# A nanobody at a charged and aromatic site on a capsid protein

A surface that mixes acidic, basic and aromatic side chains poses a problem of placement: a binder must cover the rings and satisfy polar groups without crowding like charges together. The target here is such a surface on a capsid protein from Ligilactobacillus salivarius, and the binder is a nanobody. All structures and effects on binding are computed, not measured.

Target sequence: MAINFEPIFSEMANGPEKIKENFDKINEGKQWGPSQNATPGPGTEGAFTYKVRNDNQFVAITFWPTGIKTHPERVAYLPKSLTSRMLTFDFIGRTDNGGYGTMRVDGDTGKCTFTANDDGGIYIQQTVALK

Starting nanobody: QVQLVESGGGSVQAGGSLRLSCAASGRTSSLRDMAWFRQAPGKERENVAVISLRFGPTYYAESVKGRFTISRDNAKNTVYLQMNSLKPEDTAVYYCAARTKSKDLPSDEEGYDYWGQGTQVTVSS

Numbering is sequential along each chain, not by an antibody scheme. Each candidate is built on and compared with the template, the best design so far. Changed residues always belong to the nanobody, and the residues they touch belong to the target.

## The Asp96 loop and the aromatic patch

The first candidate has asparagine in place of Arg32, a CDR1 residue that hydrogen-bonds to the backbone of the target's Asp96. The change is computed to be strongly unfavorable. No reliable binding pose emerges, so its contacts cannot be assessed.

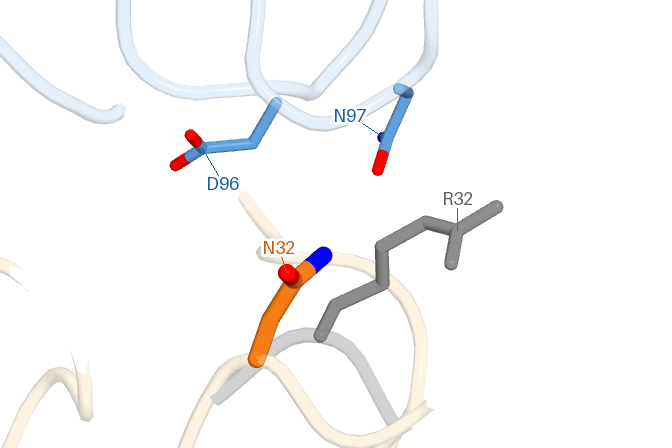
Asparagine in place of Arg32 near target Asp96 and Asn97, with the old side chain gray, the new one orange and target residues blue. Dashes in these pictures mark polar contacts in a single prediction; a bond that most other predictions lack is treated as absent in the text.

The second combines proline in place of Phe55, lysine in place of Asp104 and methionine in place of Leu105. Phe55, in CDR2, lies against the target's Arg94, Thr95, Asp96 and Tyr123. In CDR3, Asp104 forms a salt bridge with Arg74 and hydrogen bonds with Gly67, Thr70 and His71, while Leu105 rests on Glu45 and Arg74. The modelled interface deteriorates sharply, and placement becomes uncertain. Lysine facing Arg74 could be repulsive, though its effect is not isolated.

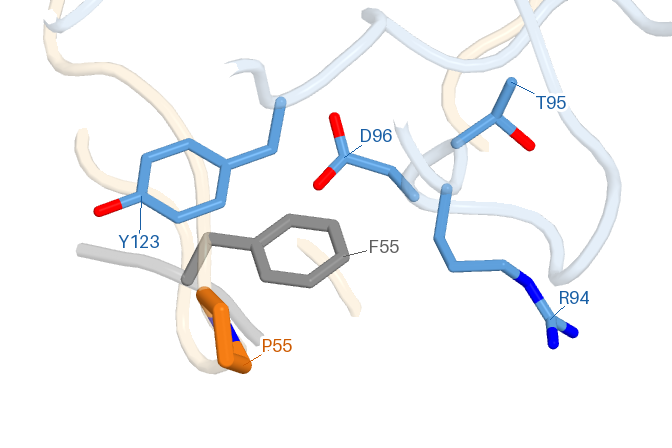
Proline in place of Phe55, overlaid on the template's pose near target Arg94 and Tyr123.

Next come tyrosine in place of Phe55, proline in place of Thr58 and lysine in place of Tyr59, all in CDR2. Thr58 grazes the target's Gly46, Ala47 and Trp64; Tyr59 covers Glu45 and Gly46 and hydrogen-bonds to the former. This candidate is far inferior by the score, with no dependable pose. Proline may strain the local backbone.

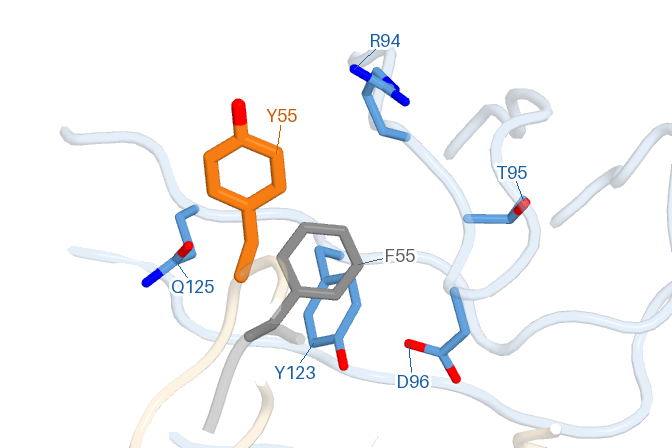
Tyrosine in place of Phe55 beside target Arg94, Asp96 and Tyr123.

Another candidate carries glycine in place of Asp33, asparagine in place of Phe55 and alanine in place of Pro57. Asp33, in CDR1, sits near the like-charged target Asp96, and Pro57 meets Trp64 and Tyr123. The set is computed to be highly unfavorable and finds no settled position. Lost nonpolar surface may outweigh any relief of repulsion.

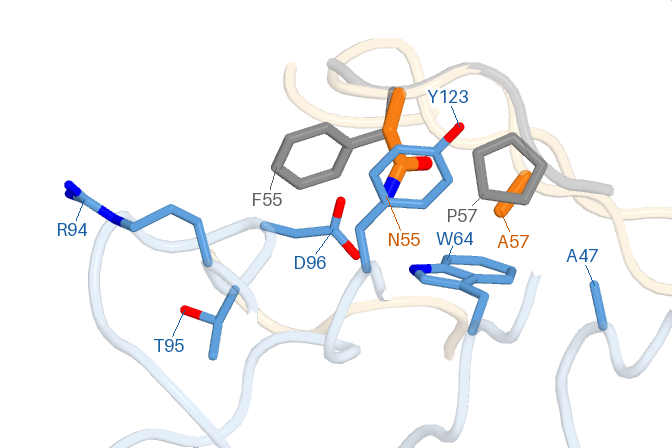
Asparagine in place of Phe55 and alanine in place of Pro57, overlaid on the template's pose near target Trp64 and Tyr123.

Tyrosine in place of Phe55 is then joined by isoleucine in place of Pro57 and asparagine in place of Ser102, whose backbone hydrogen-bonds to the target's Asn97. The modelled interface deteriorates greatly. Without a trustworthy pose, the cause remains open.

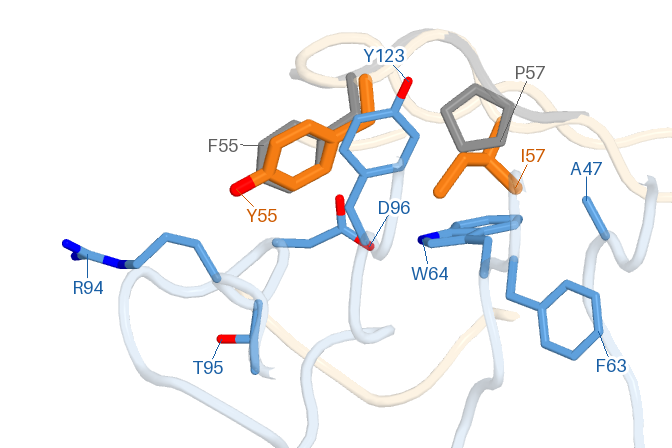
Tyrosine in place of Phe55 and isoleucine in place of Pro57, overlaid on the template's pose near target Trp64 and Tyr123.

The following candidate has serine in place of Asp33, proline in place of Val50 and methionine in place of Leu105. Val50 makes only glancing contact with the target's Trp64. By the score the result is much inferior, and its docking is unresolved. Proline lacks a backbone NH and could disturb the strand leading into CDR2.

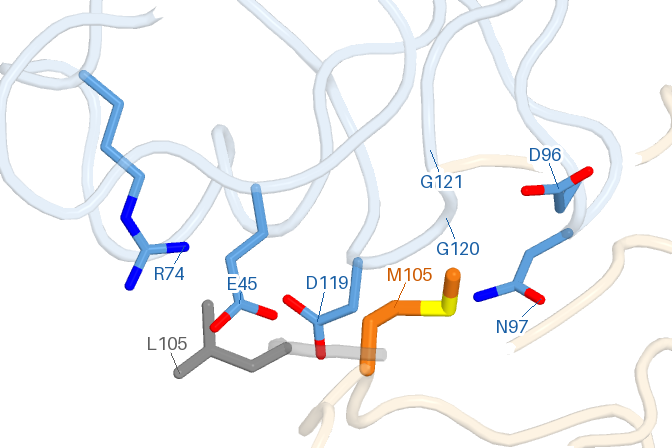
Methionine in place of Leu105, overlaid on the template's pose near target Glu45 and Arg74.

## Around Arg94, Asp96 and Asn97

Isoleucine in place of Arg54 alters a CDR2 residue that leans on the target's Asp96 and lies close to its Arg94. The modelled interface improves, and this candidate becomes the template. Ile54 only brushes Asp96, while the nanobody's Ser102 gains a hydrogen bond to that residue. Relief of repulsion between the two arginines is a likely reason, perhaps helped by the new bond.

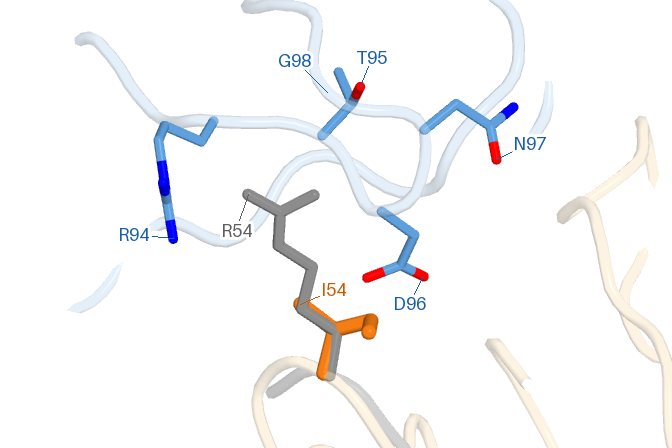
Isoleucine in place of Arg54 beside target Arg94 and Asp96.

The new template receives valine in place of Ser52, threonine in place of Ser102 and lysine in place of Leu105. Both serines hydrogen-bond to the target's Asp96, and Ser52 also touches Trp64. These changes are computed to be very unfavorable, leaving no credible pose. Branched side chains may fit poorly here, or lysine may be repelled by Arg74.

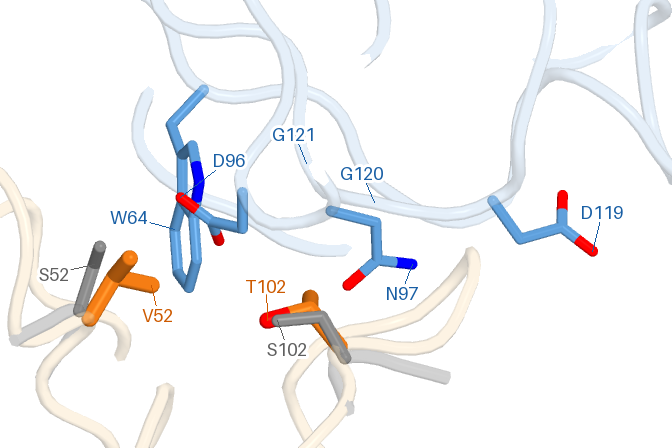
Threonine in place of Ser102 and valine in place of Ser52, overlaid on the template's pose near target Trp64 and Asp96.

Histidine in place of Arg32 comes with glutamine in place of both Thr58 and Pro106. Arg32 still bonds to the backbone of target Asp96, and Pro106 nestles against Glu45 and Thr66. The candidate is markedly inferior by the score and cannot be placed reliably. Losing proline could loosen CDR3.

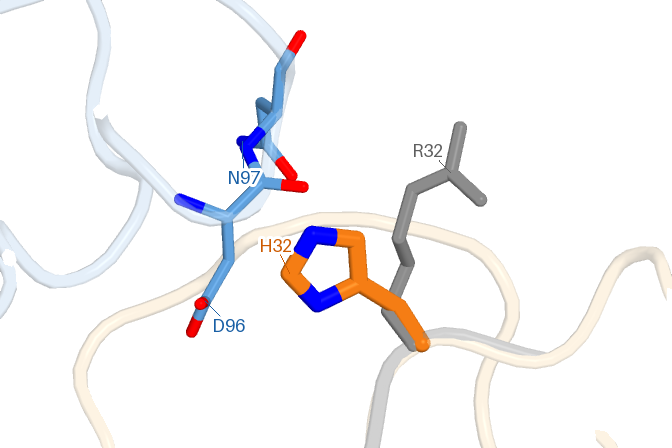
Histidine in place of Arg32, overlaid on the template's pose near target Asp96 and Asn97.

Asparagine in place of Arg32 returns as a single change, now alongside Ile54. The modelled interface deteriorates severely, again with no clear pose. Removing Arg54 is evidently not enough to make this change acceptable.

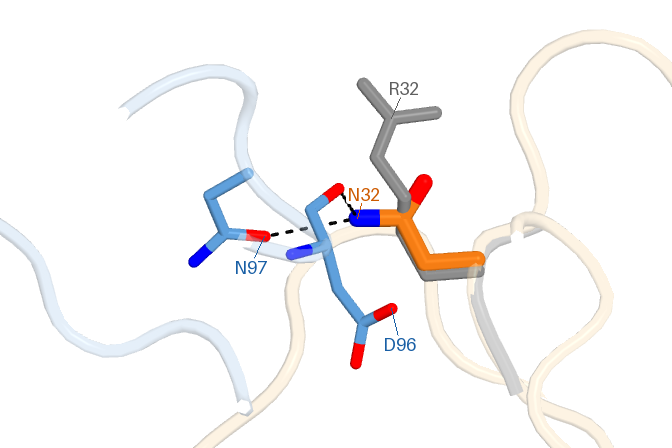
Asparagine in place of Arg32 beside target Asp96 and Asn97.

## The Glu45 flank and its neighbors

One candidate has tyrosine in place of Phe55, lysine in place of Ser102 and tyrosine in place of Ser107. Ser107 hydrogen-bonds to the target's Glu45 through both backbone and side chain. The combination is computed to be strongly unfavorable, and no firm pose results. Large residues may crowd the space that the serines occupy.

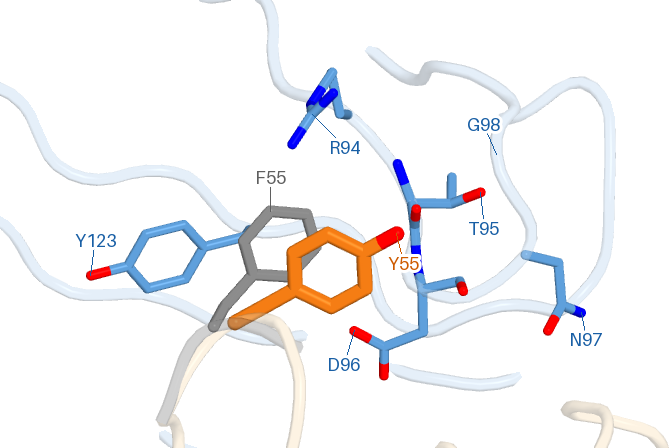
Tyrosine in place of Phe55, overlaid on the template's pose near target Arg94 and Tyr123.

Leucine in place of Tyr59, glutamine in place of Ser102 and serine in place of Asp104 alter contacts with the target's Glu45, Asp96 and Arg74, respectively. The result is far inferior by the score, its orientation in doubt. Serine cannot form the salt bridge, which may contribute.

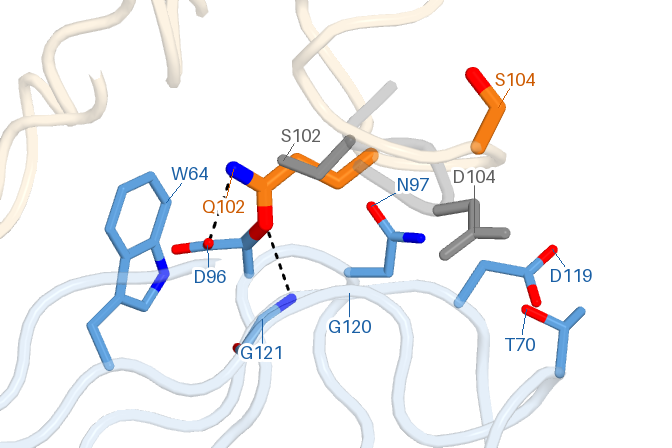
Glutamine in place of Ser102 and serine in place of Asp104 near target Thr70, Asp96 and Asn97.

Methionine in place of both Phe55 and Leu105 accompanies threonine in place of Ser102, at positions facing the target's Tyr123, Arg74 and Asp96. The modelled interface deteriorates steeply and lacks a defined pose. Chemical similarity may not preserve shape well enough.

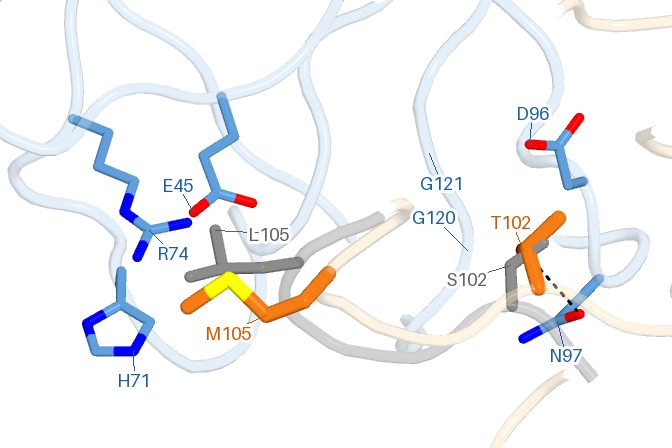
Threonine in place of Ser102 and methionine in place of Leu105 near target Glu45, Arg74 and Asp96.

Glycine in place of Ser52, tyrosine in place of Phe55 and tryptophan in place of Tyr59 span the CDR2 contacts from target Asp96 to Glu45. They are computed to be highly unfavorable, with no convincing placement. The missing serine hydroxyl and the bulkier rings are both possible causes.

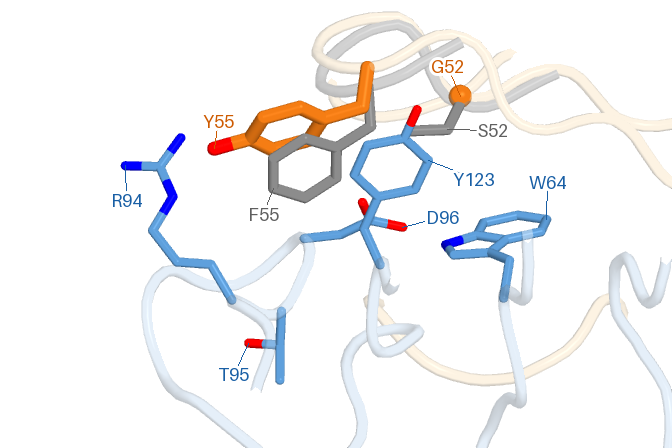
Tyrosine in place of Phe55 and glycine in place of Ser52, overlaid on the template's pose near target Trp64 and Asp96.

Tyrosine in place of Phe55 next appears with phenylalanine in place of Tyr59 and serine in place of Lys103, which just reaches the target's Asp119. By the score this candidate is greatly inferior, and its pose is indeterminate. Every candidate bearing Tyr55 has fared badly, suggesting that the hydroxyl fits poorly, although it never appears alone.

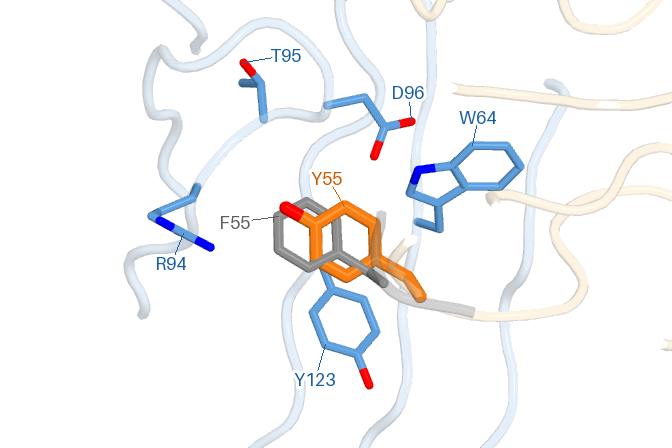
Tyrosine in place of Phe55, overlaid on the template's pose near target Arg94 and Tyr123.

Alanine in place of Ser52, valine in place of Phe55 and proline in place of Ser107 affect contacts with the target's Asp96, Tyr123 and Glu45. The modelled interface deteriorates drastically, yielding no secure pose. Two hydroxyls, a ring and a backbone NH disappear together, and any could matter.

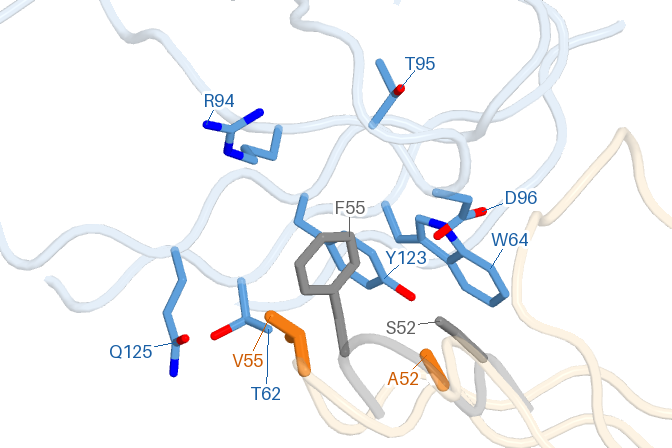
Valine in place of Phe55 and alanine in place of Ser52 near target Trp64, Asp96 and Tyr123.

## CDR1 and the periphery

Asparagine in place of Arg32 is now combined with alanine in place of Thr58 and proline in place of Glu109. Arg32 bonds to the backbone of target Asp96, Thr58 skims Gly46 and Ala47, and Glu109, in CDR3, has no persistent contact. The combination is computed to be favorable and becomes the template.

Asn32 keeps the backbone bond and adds one to the target's Asn97. Ala58 remains marginal, and Pro109 has no lasting contact either. The nanobody's Ile54 settles against Asp96, while its Ser52 loses the hydrogen bond there. Since Asn32 alone is unfavorable, the gain appears to depend on one or both companion changes. Proline might stiffen CDR3, but the contacts do not explain the reversal.

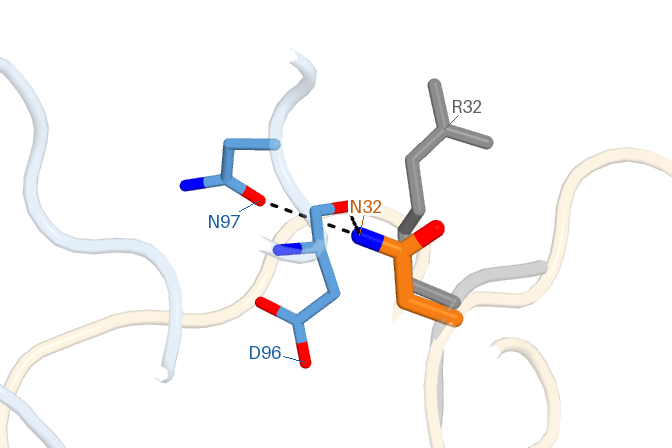
Asparagine in place of Arg32 next to target Asp96 and Asn97.

## What the site asks of a binder

The best design carries Asn32, Ile54, Ala58 and Pro109. It is far superior to the start by the score, although its predicted interface is only moderately confident.

Final nanobody: QVQLVESGGGSVQAGGSLRLSCAASGRTSSLNDMAWFRQAPGKERENVAVISLIFGPAYYAESVKGRFTISRDNAKNTVYLQMNSLKPEDTAVYYCAARTKSKDLPSDPEGYDYWGQGTQVTVSS

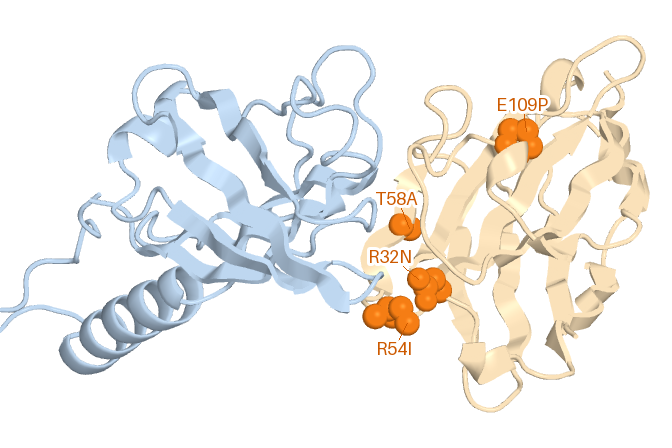
The final complex, with the target pale blue, the nanobody pale orange and side chains that differ from the start as orange spheres.

The predictions favor a nanobody with Phe55 and Pro57 covering the target's Arg94, Tyr123 and Trp64, and with uncharged isoleucine at position 54, the only gain traced to a single change. They favor small serines at 52 and 102 around the target's Trp64 and Asp96, and asparagine at 32 bonding to Asp96 and Asn97, though only as tested with Ala58 and Pro109. On the other flank, the nanobody's acidic Asp104 pairs with the target's Arg74, while Tyr59, Leu105 and Pro106 surround the target's Glu45 and Ser107 hydrogen-bonds to it.

The predictions argue against positive charge near the target's arginines, bulk in place of the interface serines, and replacement of the nanobody's Phe55. Most of these cautions rest on combined changes, so they are less certain for any one position.